Biochemist: The target is a biotin/lipoyl attachment domain-containing protein from an unclassified Desulfotomaculum.

Target sequence: MGKPVNAPMAGKILEIFVKVGDRVKKNDAIVMMETMKMNVRMFAPEDGIVKTVNVSPMENVKVNTTLITLG

Starting antibody Fv, each chain numbered sequentially: VH: EVKLVESGGGLVKPGGSLKLSCTASGITIRNSEMSWVRQIPEKRLEWVASIISPRYIQYPDSVKGRFTISRDNVRNILYLQMSSLRSEDTALYYCARSYALDYWGQGTLVTVSS VL: DIVMTQAAFSNPVTLGTSASISCRSTKSVLNILGIQSLYWYLQKPGQSPQLLIYQGSIRASGVPDRFSSSGSGTDFTLRISRVEAEDVGVYYCAQDVEPPLTFGGGTKLEIK

Folding the sequences together gives this model.
Amino acid sequence: MGKPVNAPMAGKILEIFVKVGDRVKKNDAIVMMETMKMNVRMFAPEDGIVKTVNVSPMENVKVNTTLITLG
Amino acid sequence: EVKLVESGGGLVKPGGSLKLSCTASGITIRNSEMSWVRQIPEKRLEWVASIISPRYIQYPDSVKGRFTISRDNVRNILYLQMSSLRSEDTALYYCARSYALDYWGQGTLVTVSS
Amino acid sequence: DIVMTQAAFSNPVTLGTSASISCRSTKSVLNILGIQSLYWYLQKPGQSPQLLIYQGSIRASGVPDRFSSSGSGTDFTLRISRVEAEDVGVYYCAQDVEPPLTFGGGTKLEIK
């Protein structure tokens, strides 16, 4: 399966910048989260292809919730 | 390989307008945070715009209301529309990729002079 | 705005020795994720800036390990061991903990 990219903190998903099948490079933005009333970008940790998108806009997530998987 | 090439710079009078382009290859700009950064030769670098998506666009106060960042995801081109130009906007304008600015173009020179 | 301050010139160094370049910020660059949002760039003569260090201490791809950054909060140092002639240029620090993104004024590396 793909390598997970997980939420480092609890928060709310504001926007998802990638779709299944997208080729991303390391440090591309994948998700915007709101945490502690601040917007925080989440980034691809490595190059890859988005295999799954595991969250939805406006979803509340916990620490270590998988945001996407990369293959 | 990632390659960013800026164009559209030139000489313009104060109050004028200019549209810069940055043609990207080796990346898909839809998936990247893209930025414009300017530099007066051998002086301070100044960030002037960033785009992640149509909902997440940022400008510093120095250019807010006068500059507009946009992109054409089909042609893979980043734009900077500059208006109400002032002499202090004279600079070499770079496009750069990601929050870390890990790839830079070679820049395009904008000169605002009477 | 967070002001980033650098001296305009490094202490001159002999090729093969170490150099240090300081950067200070007017406010801590530590973000809510615990990451130092500090970056170092090198601009070689006639070239565009290139990323050396991001997130306070992580070397960018292809950057030799003789470049390192240390510090936290408001005070950071880039160290270059075994300085080579190709290291000549202007070194900039920058922060991205809060908008606007701001750069230091640059420090020119001088070789004796």

Structural biologist: All structures and binding effects here are computed predictions, not laboratory measurements.

Biochemist: Heavy Tyr56, in CDR-H2, rests against target Glu15, Phe17 and Met32. Hypothetically, would p.Tyr56Phe make binding worse or better?

Structural biologist: Neither, by prediction, so the parent sequence stays. Phenylalanine keeps those contacts and adds target Leu14. The hydroxyl seems dispensable on this largely hydrophobic patch.

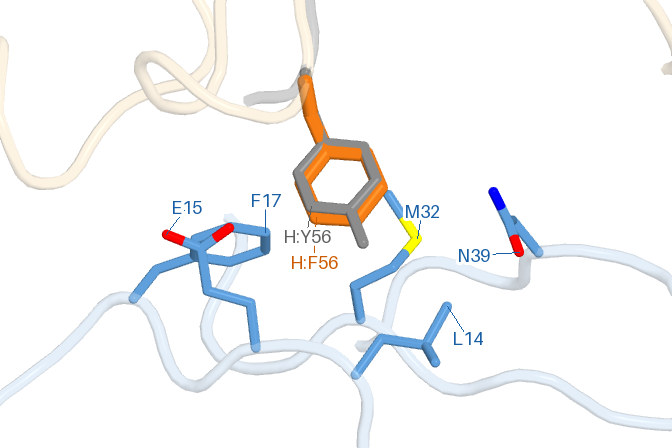
Heavy p.Tyr56Phe by target Leu14, Glu15, Phe17 and Met32, with the old side chain gray, the new orange and target residues blue. Throughout, dashed lines are the polar contacts of just the one model drawn; a bond that most other predictions lack is treated as absent in the text.

Biochemist: Next, heavy p.Tyr56Met on that patch joins heavy p.Asp102Gln, where the CDR-H3 aspartate grazes target Lys26 and Asn27. Which binds more strongly, variant or parent sequence?

Structural biologist: The parent sequence, in the model. Met56 keeps target Phe17 and Met32 but loses Glu15, and Gln102 makes no lasting contact. Losing either the flat ring or the negative charge near target Lys26 could explain it.

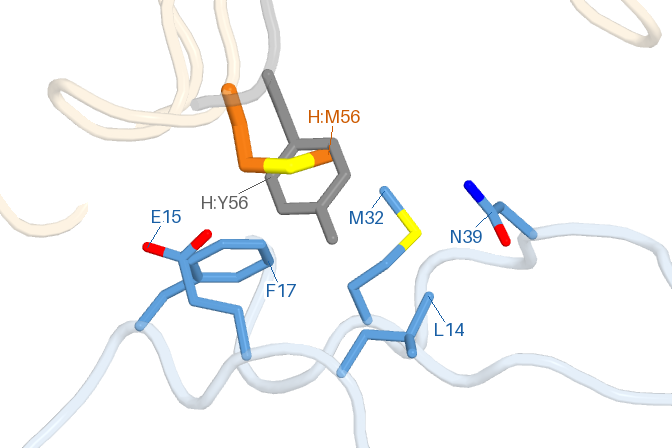
Heavy p.Tyr56Met by target Glu15, Phe17 and Met32.

Biochemist: Heavy Asn31, in CDR-H1, touches target Asp22 and hydrogen-bonds to the Arg23 backbone. Heavy Ser53, in CDR-H2, hydrogen-bonds to target Glu15 and touches Phe17. Are p.Asn31His and p.Ser53Val tolerated together?

Structural biologist: No, predicted affinity falls. His31 lies against target Asp22 and Asp28, trading the Arg23 bond for a backbone-to-backbone bond with Ala29. Val53 keeps target Phe17 but has no hydroxyl for Glu15, a plausible cost, though the mutations aren't separated.

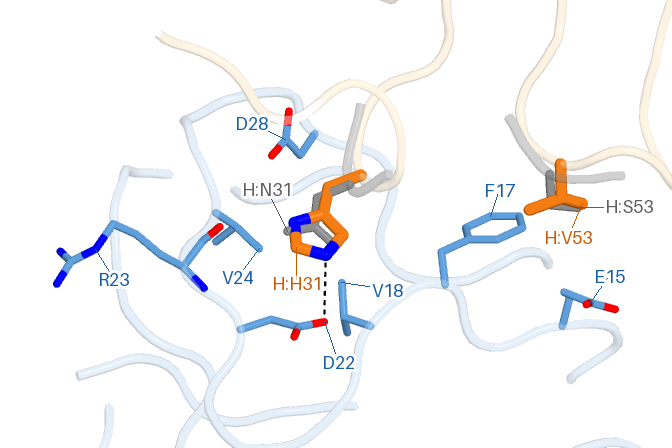
Heavy p.Asn31His and p.Ser53Val by target Glu15, Phe17, Asp22, Arg23 and Asp28.

Biochemist: Would heavy p.Ile27Val with p.Asn31Glu hurt or help? In CDR-H1, Ile27 leans on target Lys25, while Asn31 meets Asp22 and Arg23.

Structural biologist: Predicted binding is far worse. Val27 loses target Lys25, and Glu31 only brushes Lys19. The heavy Arg30 salt bridge to target Asp22 and the heavy Ser32 hydrogen bond to target Asp28 also vanish. Those aspartates may repel the glutamate, although the shorter valine could contribute.

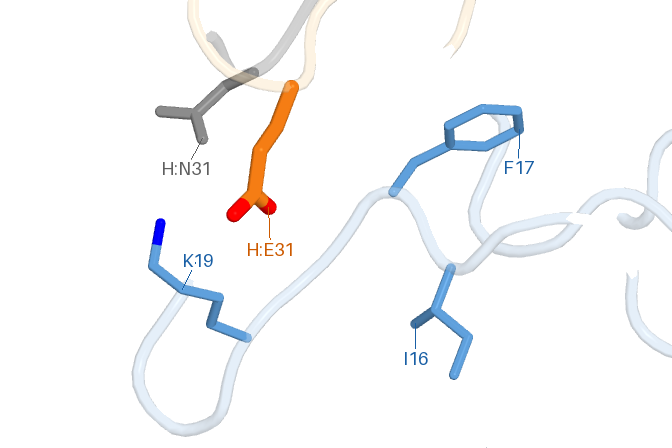
Heavy p.Asn31Glu by target Ile16, Phe17 and Lys19, with the old binder overlaid on the new pose.

Biochemist: Now rank heavy p.Asn31His, p.Ser32Ala and p.Tyr56Phe together against the parent sequence. Ser32 hydrogen-bonds to target Asp28, and Asn31 and Tyr56 have their original contacts.

Structural biologist: The variant is predicted stronger and becomes the parent sequence. His31 nestles against target Val18, Asp22 and Asp28, hydrogen-bonding to Asp22 and, through its backbone, Ala29. Ala32 grazes target Asp28 and Ala29. Phe56 adds target Leu14, whose backbone now accepts a hydrogen bond from heavy Arg55. Histidine plausibly suits this acidic patch, but this step cannot apportion credit.

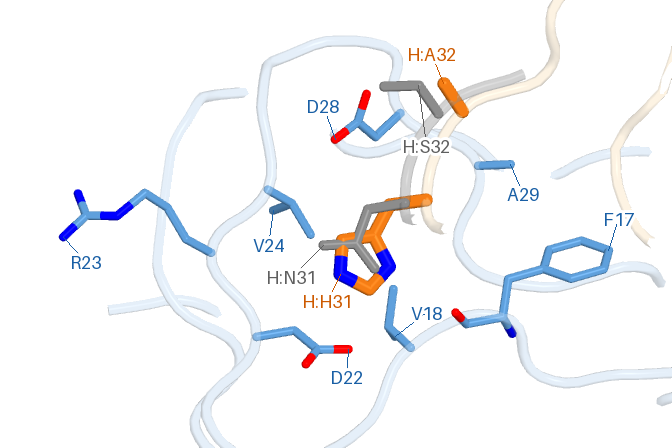
Heavy p.Asn31His and p.Ser32Ala by target Val18, Asp22, Asp28 and Ala29.

Biochemist: Does affinity survive heavy p.Arg55Ser with p.Phe56Tyr? Arg55, in CDR-H2, makes that backbone bond, and Phe56 covers target Leu14, Glu15, Phe17 and Met32.

Structural biologist: No, computed affinity drops. Ser55 merely skims target Glu15, and both positions lose Leu14. Since tyrosine and phenylalanine looked equivalent earlier, I suspect the loss of arginine's reach and positive charge.

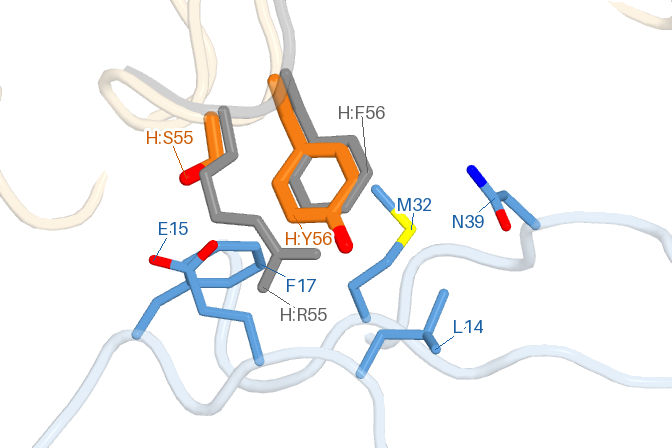
Heavy p.Arg55Ser and p.Phe56Tyr by target Leu14, Glu15, Phe17 and Met32.

Biochemist: Heavy Ile52, in CDR-H2, touches target Phe17, Ala29, Met32 and Arg41. Heavy Tyr99, in CDR-H3, touches target Asn27 and Phe43, and light Ile32, in CDR-L1, target Met36 and Met38. Would heavy p.Ile52Phe and p.Tyr99Trp plus light p.Ile32Tyr weaken or strengthen binding?

Structural biologist: Weaken it greatly, the prediction says. Phe52 adds target Phe43, Trp99 keeps the same partners, and Tyr32 meets target Met9, Met38 and Val40. Elsewhere, heavy Ile27, heavy Arg55 and light Leu33 lose their holds on target Lys25, Leu14 and Val40, respectively. The combined bulk may disturb the fit.

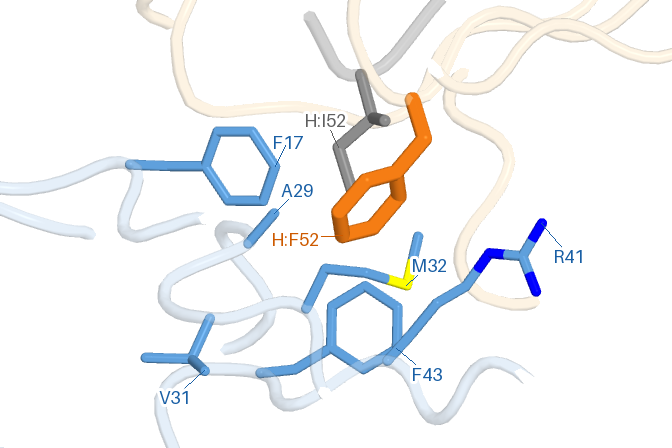
Heavy p.Ile52Phe by target Phe17, Ala29, Met32, Arg41 and Phe43.

Biochemist: How does heavy p.His31Asn alone rank? His31 contacts target Val18, Asp22, Asp28 and Ala29.

Structural biologist: The parent sequence is predicted to bind more strongly. Asparagine retains target Val18, Asp28 and Ala29 and gains Val24 and the Arg23 backbone, but loses Asp22. This isolates a benefit of histidine in this background, probably its packing and hydrogen bonding with that aspartate.

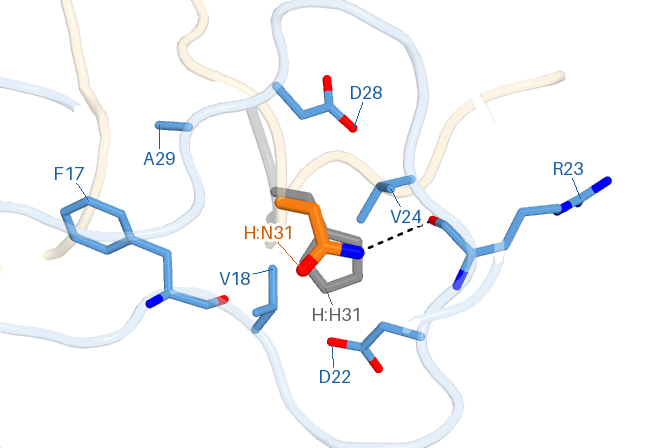
Heavy p.His31Asn by target Val18, Asp22, Arg23, Val24 and Asp28.

Biochemist: Heavy Thr28, in CDR-H1, has no persistent target contact. Is p.Thr28Ser tolerated?

Structural biologist: Yes, and predicted affinity even improves, making this the parent sequence. Serine makes no stable contact either. Heavy Ile52 actually loses target Ala29, and heavy Arg97 loses target Lys26 and Asn27, so the contacts don't explain the gain.

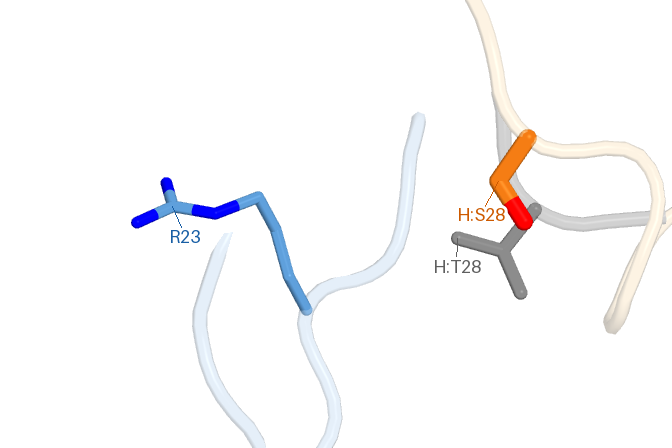
Heavy p.Thr28Ser by target Arg23.

Biochemist: Neither heavy Leu101, in CDR-H3, nor light Asn31, in CDR-L1, steadily touches the target. Would heavy p.Leu101Phe with light p.Asn31Asp be worse or better?

Structural biologist: Worse, as modelled. Neither replacement engages the target. Heavy Arg97 regains target Lys26 and Asn27, while heavy His31 loses a contact with target Val24. Any cause is probably indirect.

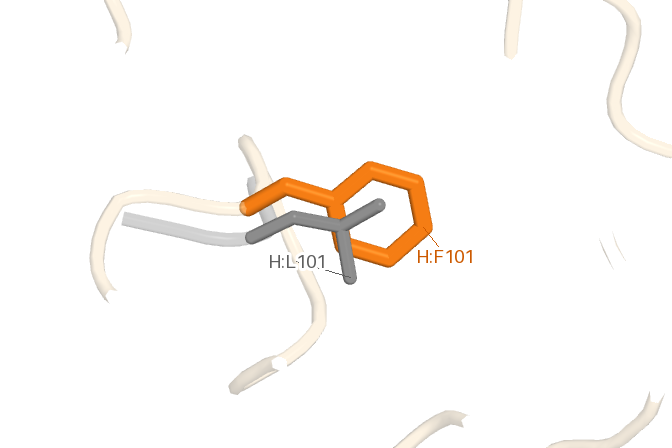
Heavy p.Leu101Phe, with no target residue close enough to draw.

Biochemist: Take those two mutations plus light p.Ser37Ala, at another CDR-L1 position without steady target contact. Which ranks higher?

Structural biologist: The parent sequence has the stronger predicted binding. None of the replacements settles against the target. Heavy Arg97 recovers the same contacts, but heavy His31 loses target Val24 and a bond to the Phe17 backbone. Light Tyr54 loses its hydrogen bond to target Lys26. The loops may be shifting subtly.

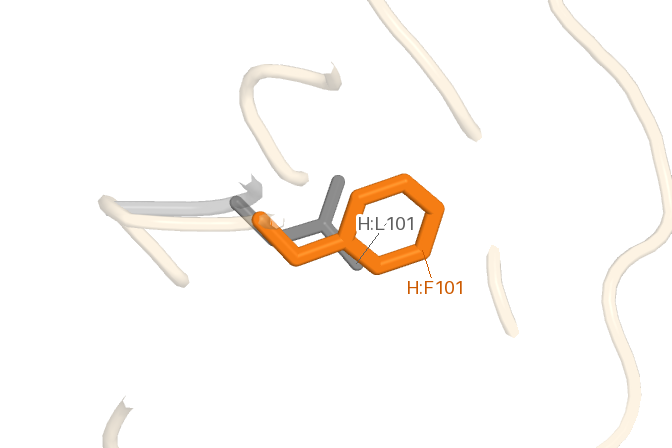
Heavy p.Leu101Phe in this combination, with no target residue within drawing range.

Biochemist: Heavy Ser98, in CDR-H3, grazes target Asn27. Is heavy p.Ser98Gly tolerated alongside light p.Asn31Asp, at that noncontacting position?

Structural biologist: Yes, computed affinity rises, and both enter the parent sequence. Neither new residue holds a target contact. The light Tyr54 bond to target Lys26 disappears, as does a close approach between heavy Arg30 and target Lys19, both positive. Less repulsion or a more flexible loop might help, but neither mutation is isolated.

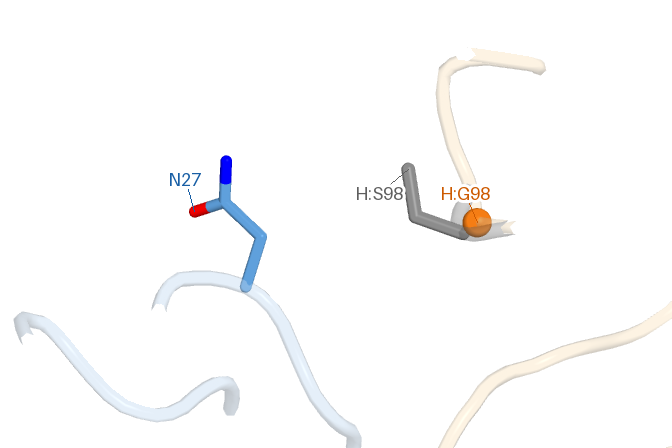
Heavy p.Ser98Gly by target Asn27.

Biochemist: Would heavy p.Ser53Leu with light p.Ile32Trp and p.Leu33Ala help or hurt? Ser53 contacts target Glu15 and Phe17. In CDR-L1, Ile32 touches target Met38 and Val40, and Leu33 target Pro8, Met9 and Val40.

Structural biologist: Predicted binding is much poorer, and the pose is too uncertain to read contacts from. Leucine cannot replace serine's hydrogen bond, tryptophan may crowd the hydrophobic patch, and alanine may leave a gap. Any could contribute.

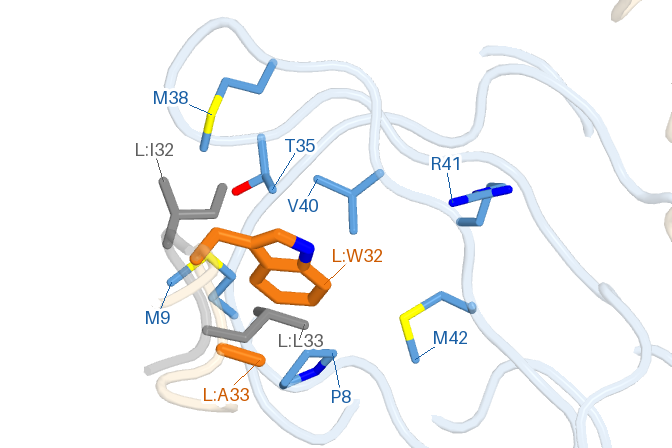
Light p.Ile32Trp and p.Leu33Ala by target Pro8, Met9, Met38 and Val40.

Biochemist: Rank heavy p.Arg55Glu and p.Phe56Tyr plus light p.Tyr54Asn. Arg55 contacts target Leu14 and Glu15, Phe56 covers its usual patch, and the framework Tyr54 brushes target Lys26 and Asn27.

Structural biologist: The parent sequence is predicted far stronger, and the variant has no reliable pose. Repulsion between heavy Glu55 and target Glu15 is a reasonable guess, though the other mutations may matter.

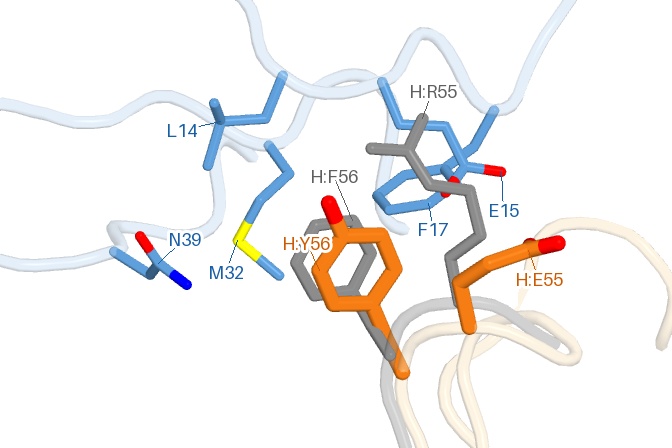
Heavy p.Arg55Glu and p.Phe56Tyr by target Leu14, Glu15, Phe17 and Met32.

Biochemist: Heavy Ala32 only just reaches target Asp28. Is p.Ala32Asn tolerated?

Structural biologist: No, predicted affinity falls sharply. Asparagine also just grazes target Asp28, but neighboring heavy His31 loses target Val24, Asp28 and Ala29, and heavy Arg30 again approaches target Lys19. A side chain larger than alanine or serine apparently displaces the loop.

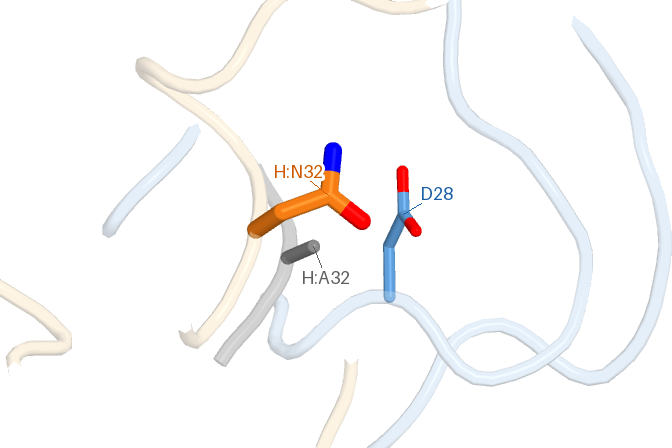
Heavy p.Ala32Asn by target Asp28.

Biochemist: Which design is best overall?

Structural biologist: The one carrying heavy p.Thr28Ser, p.Asn31His, p.Ser32Ala, p.Tyr56Phe and p.Ser98Gly, with light p.Asn31Asp. It is predicted to bind far better than the start, with a confidently modelled interface.

Final sequence: VH: EVKLVESGGGLVKPGGSLKLSCTASGISIRHAEMSWVRQIPEKRLEWVASIISPRFIQYPDSVKGRFTISRDNVRNILYLQMSSLRSEDTALYYCARGYALDYWGQGTLVTVSS VL: DIVMTQAAFSNPVTLGTSASISCRSTKSVLDILGIQSLYWYLQKPGQSPQLLIYQGSIRASGVPDRFSSSGSGTDFTLRISRVEAEDVGVYYCAQDVEPPLTFGGGTKLEIK

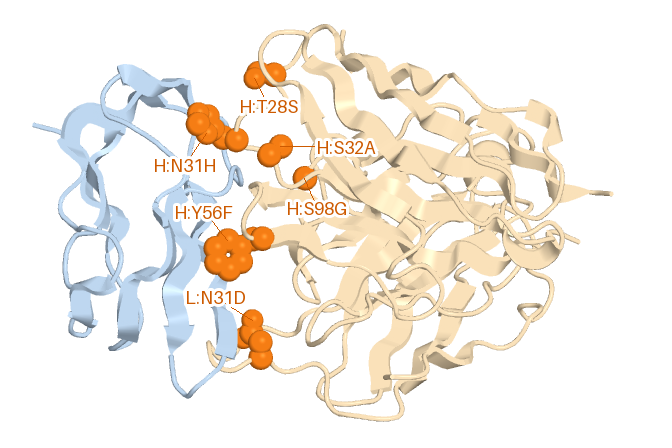
The whole final complex, target pale blue and binder pale orange, with side chains differing from the start as orange spheres.

Biochemist: What does this target want from a binder?

Structural biologist: The predictions favor histidine at heavy 31, against target Asp22 and Asp28, with a small neighbor at heavy 32. Around target Leu14, Glu15, Phe17 and Met32, they favor heavy Ile52 for packing, Ser53 and Arg55 for hydrogen bonds, and an aromatic ring at heavy 56. Aliphatic light Ile32 and Leu33 cover the hydrophobic patch around target Val40, while heavy Tyr99 meets target Asn27 and Phe43.

The modelled salt bridges, never directly mutated, join heavy Glu33 and light Asp96 to target Arg41, and heavy Arg97 to target Asp28. Heavy Ser28, heavy Gly98 and light Asp31 accompany predicted gains without steady contacts.

The predictions argue against enlarging heavy 32 to asparagine. With less certainty, because the mutations came in combinations, they also disfavor acidic residues at heavy 31 or 55, hydrophobic replacements for heavy Ser53, and bulkier aromatics at heavy 52, 99 and 101 or light 32.